Mutating a nanobody against thioredoxin

The target is thioredoxin from Alphaproteobacteria, possibly a single domain of the protein: MKRRDFLTLGALGTAALALPSVALGDELVYRPGIVEQELKAGRLVLLDFYAPWCGTCRAQRRVIEALRAENPEYDRRIAFVEVDWDSHRKAEITRKLKIPRRSTLVLLSPEGEVGRVVAETSREAIKGLLDWAVEGS

The starting nanobody, numbered sequentially and not by an antibody scheme, is: QVQLVESGGGLVQVGGSLRLSCVVSGSISDNNIMGWYRQAPGKRREMVADISYRGITKYAGSVKGRFTISRDNAKKTSYLQMNNVKPEDTGVYYCRLLSYGEYWGQGTQVTVSS

Predicted structure:
Amino acid sequence: MKRRDFLTLGALGTAALALPSVALGDELVYRPGIVEQELKAGRLVLLDFYAPWCGTCRAQRRVIEALRAENPEYDRRIAFVEVDWDSHRKAEITRKLKIPRRSTLVLLSPEGEVGRVVAETSREAIKGLLDWAVEGS
Amino acid sequence: QVQLVESGGGLVQVGGSLRLSCVVSGSISDNNIMGWYRQAPGKRREMVADISYRGITKYAGSVKGRFTISRDNAKKTSYLQMNNVKPEDTGVYYCRLLSYGEYWGQGTQVTVSS
């Protein structure tokens, strides 16, 4: 495991070095078509059905942020897409995937859904899902 | 209490075939991921194949085209069909389950002889 982008980039002589945006755990916002766009670009898609009032959702996000900070391959292999729960409860994506509640994480590939985590916040469960994208590398 | 039991390992001739099975007992999620990993003596455990609950598969490059992973969700069982085996396929094969946690079987020995 390498952390080169976070610790070694600070020194350009007199440089004002911006940290890579990847270190902050950037997320895309769901809109129709984004899943197809990101899959076409060669990344898997993690859909994060999220509500700001949801404690379980925040706990899951803390785990995801920690994992992404530890291994930058997650950001290279996965597009992280937030799906706002309150505005998407009855949306086509939510119904088609049969999402049972907020705090659902779904990993999608061009071949279909790889797996999901529902309301689970453990590092082991979430890491196991994300590792699908980076195992074998 | 989740338990994974592998079976089907043993001695196989180069170019032959062998089928491994992994039966899961206990309560597991409907979205689990099953896989097969292997470890040769003196080497790190490596992924061989993974299969999602919905049948999406992934293979290590060294086994693609020779091995096939499948699953029977009703029996909570995964299978690894190993065809055209090579000496480098020798090792202990472990099944892996991701379901509310990560679980491993005890392993089954596969030995490829010439």
């Amino acid at each position: 495991m390498k952390r080169r982008d976070f610790l070694t980039l600070g020194a350009l002589g007199t440089a004002a070095l911006a940290l890579p945006s990847v270190a902050l755990g950037d997320e895309l916002v769901y809109r129709p078509g984004i899943v197809e766009q990101e899959l076409k670009a060669g990344r898997l898609v993690l859909l994060d059905f999220y509500a700001p009032w949801c404690g379980t959702c925040r706990a899951q996000r803390r785990v995801i942020e920690a994992l992404r900070a530890e291994n930058p391959e997650y950001d290279r292999r996965i597009a992280f897409v937030e799906v706002d729960w309150d505005s998407h409860r009855k949306a086509e994506i939510t119904r088609k995937l049969k999402i049972p509640r907020r705090s659902t994480l779904v990993l999608l590939s061009p071949e279909g859904e790889v797996g999901r985590v529902v309301a689970e916040t453990s590092r082991e469960a979430i890491k196991g899902l994300l590792d699908w994208a980076v195992e074998g590398s | 209490q989740v338990q994974l039991v592998e079976s089907g390992g043993g001695l196989v001739q180069v170019g032959g075939s062998l089928r491994l099975s992994c039966v899961v007992s206990g309560s597991i999620s409907d979205n689990n991921i099953m896989g097969w990993y292997r470890q040769a003596p003196g080497k790190r455990r490596e992924m061989v194949a993974d299969i999602s609950y919905r049948g999406i598969t992934k293979y290590a490059g060294s086994v693609k085209g020779r091995f096939t992973i499948s699953r029977d969700n009703a029996k909570k069982t995964s299978y690894l069909q190993m065809n055209n085996v090579k000496p480098e396929d020798t090792g202990v094969y472990y099944c892996r389950l991701l379901s509310y946690g990560e679980y491993w079987g005890q392993g089954t020995q596969v030995t490829v002889s010439s």

Every structure and outcome here reflects how a prediction model sees the interface, and none comes from a laboratory measurement.

What happens when the nanobody takes N to D at position 31 in CDR1 and S to K at position 52 in CDR2? Predicted binding is much weaker, and the starting design remains the baseline. There, N31 rests against target R116, while S52 touches target V114 and hydrogen bonds to its backbone. The candidate cannot be placed reliably. Aspartate might seem to suit a nearby arginine, and lysine may be too long for the serine's place, but the two effects cannot be separated.

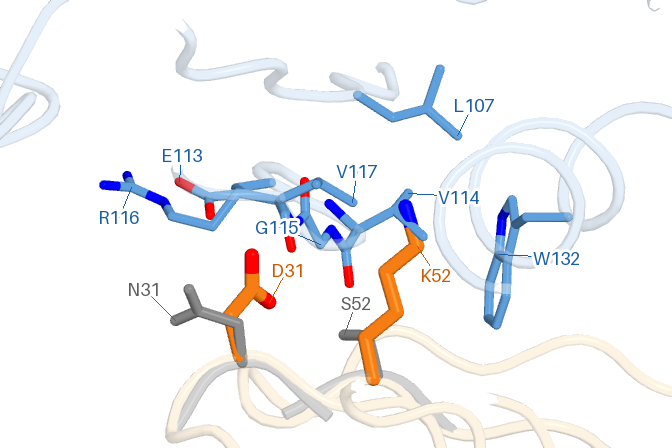
Mutations S to K at 52 and N to D at 31, laid onto the earlier pose near target V114 and R116, with old side chains gray, new ones orange and target residues blue. These views use one predicted model apiece and draw its polar contacts as dashes; the text counts only contacts that most of the models share.

How does a candidate fare with I to F at position 33 in CDR1, S to N at position 52 and E to L at position 102 in CDR3? It is strongly disfavored by the calculation and is dropped. In the baseline, I33 lies against target W132, and E102 has no lasting contact. No dependable binding mode emerges for the candidate. Phenylalanine could crowd the tryptophan, though that is only an inference.

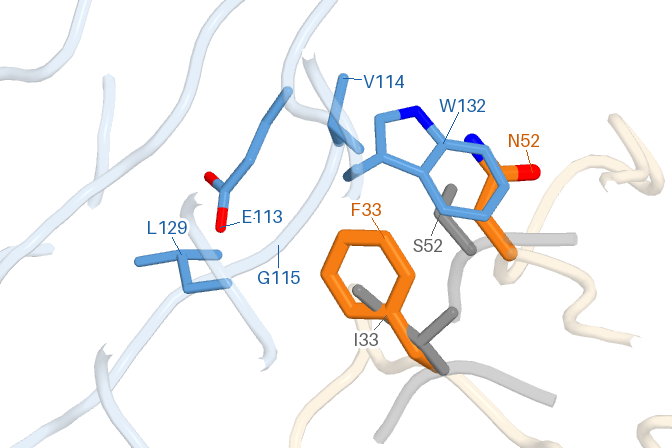
Mutations I to F at 33 and S to N at 52, with target V114, L129 and W132.

Does N to D at position 31 help or hurt alongside K to Y at position 58 in CDR2 and R to N at position 96 in CDR3? The set is expected to hurt badly and is not kept. Baseline K58 hydrogen bonds to the backbone of target W132 and E135, and R96 forms a salt bridge with E135. The candidate's placement is uncertain. Removing two positive charges and adding a negative one plausibly suits this acidic stretch poorly.

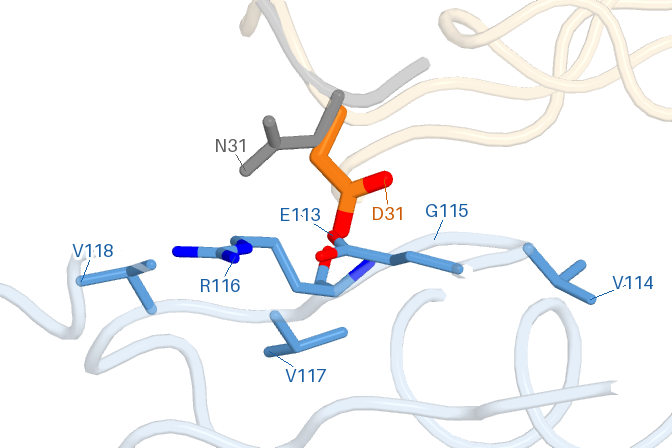
Mutation N to D at 31, laid onto the earlier pose beside target E113 through V118.

What about I to L at position 56 in CDR2, alone? This mutation is computed to be unfavorable, so the baseline stands. I56 sits against target E111, G112 and W132, whereas the leucine candidate has no trustworthy pose. The two side chains differ only in branching, which suggests that shape matters here, but the contacts do not show how.

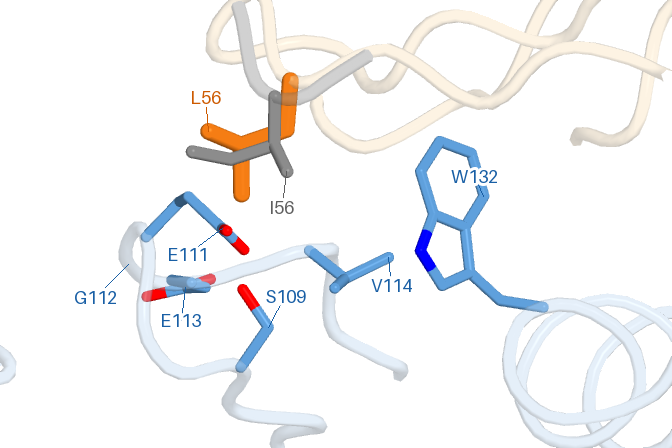
Mutation I to L at 56, near target E111, G112 and W132.

What does S to N at position 52 do by itself? Predicted binding is about the same, and serine stays. Asparagine gives up the contacts with target V114 and leans on W132 as the nanobody shifts. Binder N31 leaves target R116 for A125 and G128, and binder R54 loses its salt bridge to target E113. The gains and losses appear to cancel.

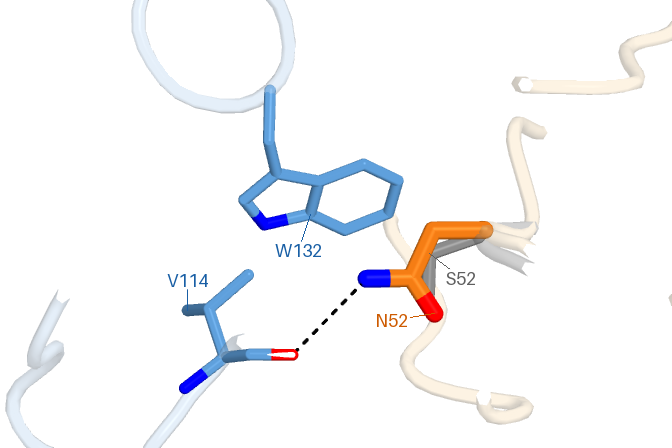
Mutation S to N at 52, with the old binder laid onto the new pose beside target V114 and W132.

What follows from D to Y at position 50 in CDR2? The calculation strongly favors it, and it becomes the baseline. Both residues touch target W132, but tyrosine also hydrogen bonds to target E135, which binder Y37 and M47 now press against. An aromatic ring probably suits the tryptophan better, and removing a negative charge near E135 may relieve repulsion. The gain comes although binder S52 loses its backbone hydrogen bond and R54 its salt bridge.

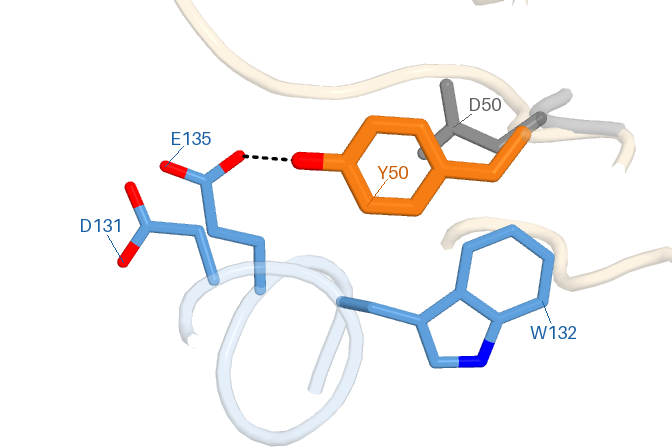
Mutation D to Y at 50, with target D131, W132 and E135.

With Y50 in place, what is the effect of N to S at position 31, S to N at position 52 and E to L at position 102? Predicted binding is much stronger, and all three are carried forward. N52 now hydrogen bonds to the backbone of target E113 and V114, and S31 stays against target R116. Leucine replaces glutamate beside target E124, plausibly easing a clash of like charges. Binder Y37 and Y50 lose their hydrogen bonds to E135. No one mutation can take the credit, and two of them appeared in an earlier, disfavored candidate, so context evidently matters.

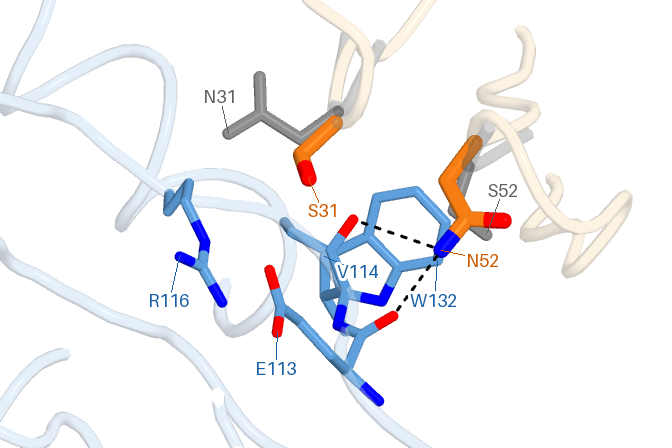
Mutations S to N at 52 and N to S at 31, with target E113, V114, R116 and W132.

How does this baseline respond to I to Y at position 51 in CDR2, I to K at position 56 and R to L at position 96? The combination is computed to be highly unfavorable and is set aside. The nanobody adopts a different pose. Position 56 loses its contacts with target E111 and W132, and position 51, already marginal, has no stable partner. R96 had hydrogen bonded to the backbone of target G128, while leucine only grazes W132. Any of these changes could underlie the rearrangement.

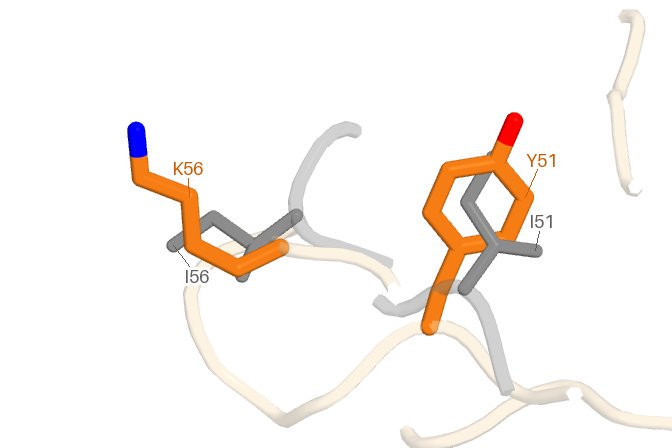
Mutations I to K at 56 and I to Y at 51, with the old binder laid onto the new pose and no target residue close enough to draw.

And if the only mutation is I to D at position 56? It is computed to be roughly neutral, so isoleucine stays. Aspartate still touches target W132 but no longer E111. Binder Y50 regains its hydrogen bond to E135, and binder K58 and Y59 reach target S137, while hydrogen bonds to the backbone of target E113, G128 and G136 disappear. A hydrophobic side chain is apparently not essential here.

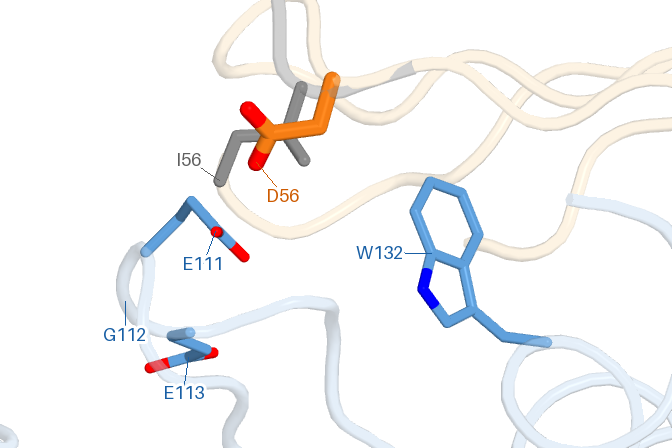
Mutation I to D at 56, near target E111, E113 and W132.

What comes of N to H at position 52 with L to Y at position 98 in CDR3? Predicted binding falls sharply, and neither is adopted. Baseline N52 bonds to the target backbone, and L98 nestles against A125 and L129 on a target helix. The model finds no convincing pose for the candidate. Both mutations bring rings into places held by smaller side chains, so crowding at either is a reasonable guess.

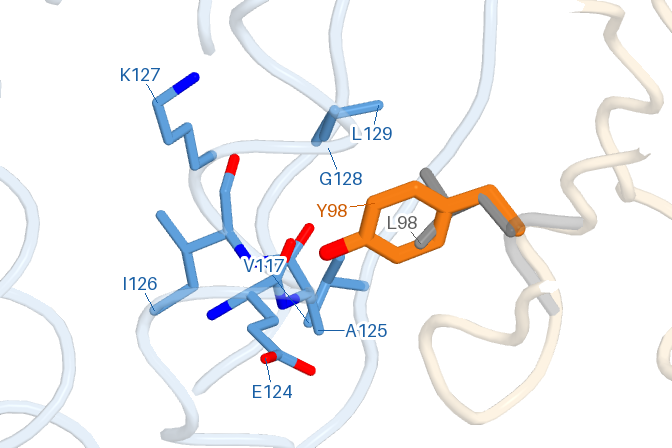
Mutation L to Y at 98, laid onto the earlier pose near target A125, G128 and L129.

Where do S to R at position 31, I to W at position 33 and L to I at position 98 lead? This candidate is heavily disfavored by the calculation, and the baseline holds. With no reliable pose, only the old contacts offer clues. Arginine would face the like charge of target R116, tryptophan would need room where I33 meets target V114 and W132, and isoleucine would change the fit against the helix.

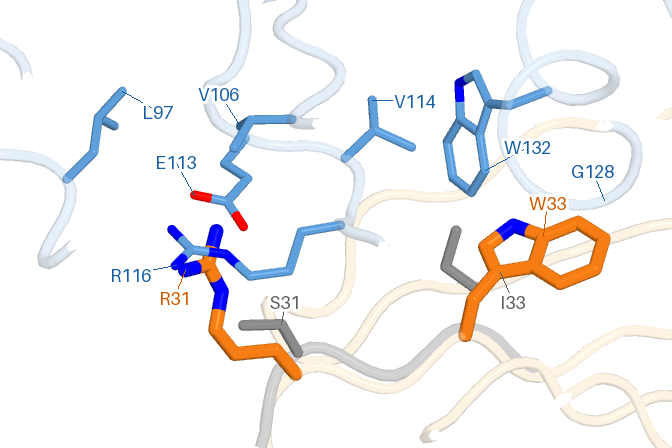
Mutations I to W at 33 and S to R at 31, laid onto the earlier pose near target V114, R116 and W132.

What is the result of Y to H at position 53 in CDR2 together with I to L at position 56? The pair is expected to help and joins the baseline. Y53 only brushed target E113 and V114, whereas histidine settles against E113. L56 keeps the contacts with target E111 and W132. Binder Y37 and Y50 recover their hydrogen bonds to E135, and R54 gains one to the backbone of E111. Leucine alone was disfavored in the starting design, so either its new surroundings suit it or histidine outweighs its cost.

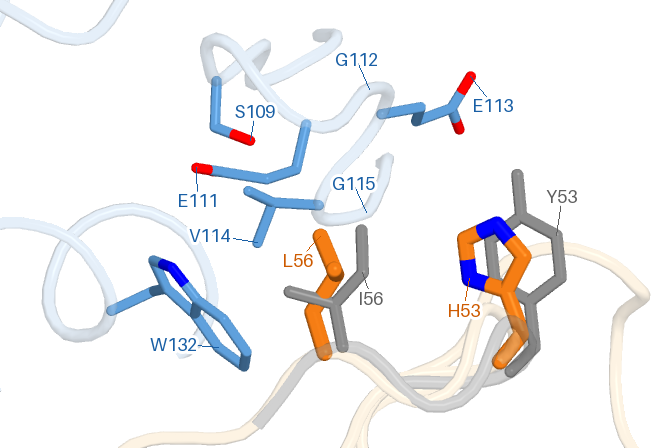
Mutations I to L at 56 and Y to H at 53, with target E111, E113, V114 and W132.

How does R to I at position 96 compare with this baseline? Predicted binding is weaker, and arginine is retained. R96 only skims target G128, and isoleucine makes no persistent contact. Elsewhere, binder Y37 and Y50 lose their hydrogen bonds to target E135, although new contacts form with target G115, V118 and G128. The direct contact explains little, but the arginine's charge may help orient the nanobody on an acidic surface.

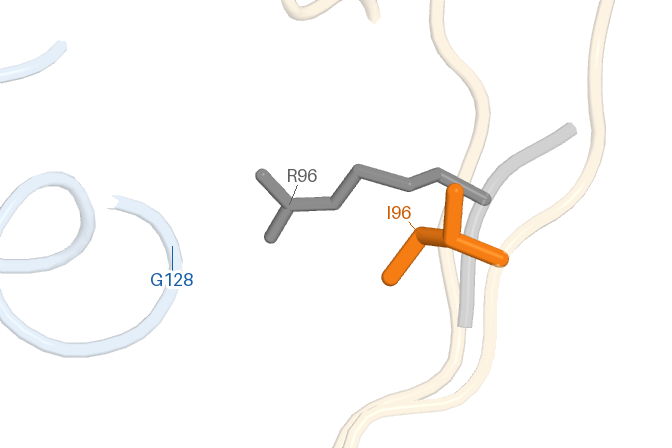
Mutation R to I at 96, with target G128.

What if CDR2 takes R to H at position 54, L to Y at position 56 and K to Y at position 58? These are computed to be very unfavorable together, and none is kept. In the baseline, R54 and K58 donate hydrogen bonds to the target backbone, with L56 between them against target E111 and W132. The candidate has no well-defined pose. Stiff rings may be unable to replace the reach and charge of the two basic side chains.

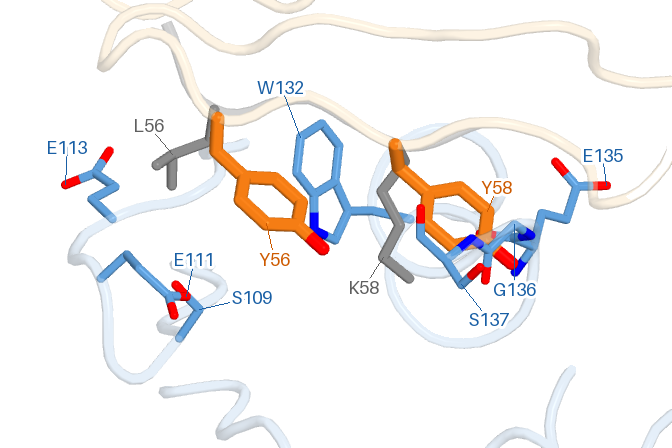
Mutations K to Y at 58 and L to Y at 56, laid onto the earlier pose near target E111, W132, E135 and S137.

What does Y to H at position 50 do? The calculation shows no clear preference, so tyrosine stays. Histidine still lies against target W132 but lacks the hydrogen bond to E135. This suggests that tyrosine's earlier advantage over aspartate owes more to its ring, or to the missing negative charge, than to that bond.

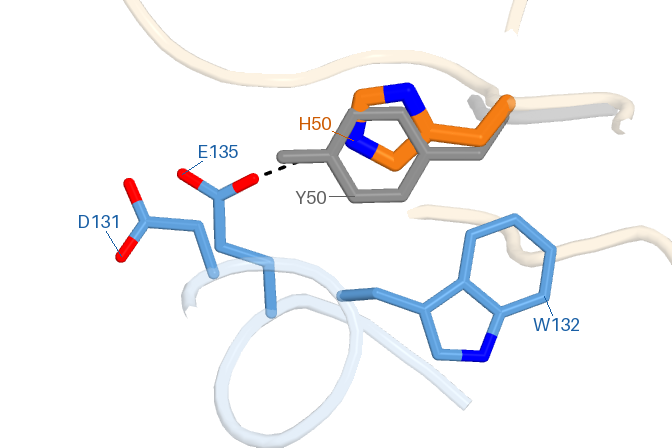
Mutation Y to H at 50, with target D131, W132 and E135.

The best design overall carries S31, Y50, N52, H53, L56 and L102, with a confidently modelled interface and much stronger predicted binding than the start: QVQLVESGGGLVQVGGSLRLSCVVSGSISDSNIMGWYRQAPGKRREMVAYINHRGLTKYAGSVKGRFTISRDNAKKTSYLQMNNVKPEDTGVYYCRLLSYGLYWGQGTQVTVSS

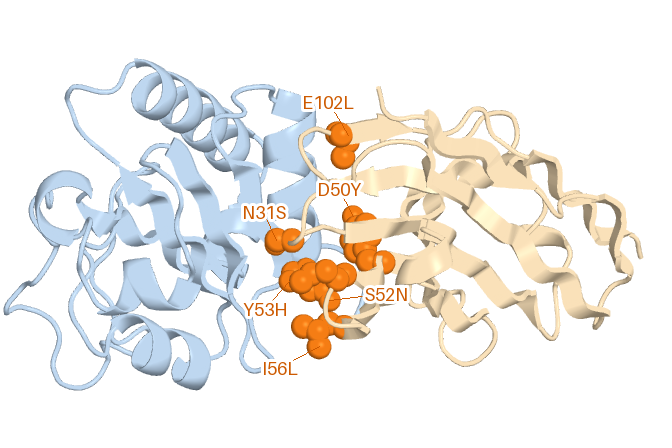
The whole final complex, with the target pale blue, the binder pale orange and side chains that differ from the start as orange spheres.

The predictions favor a binder that surrounds target W132, here with I33, Y50, N52, L56 and K58. The clearest single lesson is at binder position 50, where tyrosine far outdoes aspartate and histidine does about as well as tyrosine. Along target E113 to R116, the favored design uses compact polar residues at 31 and 52 that can bond to the backbone, with histidine at 53. Leucines at 98 and 102 cover the target helix around E124, A125 and L129. Position 56 depends on context, accepting isoleucine, leucine or aspartate in different backgrounds.

The predictions also favor keeping binder R96 and, on less direct evidence, R54 and K58 near the target's glutamates. They argue against large aromatics at 33, 56 and 98, charged residues at 31, and lysine or histidine at 52, though each of these warnings rests on mutations made in combination.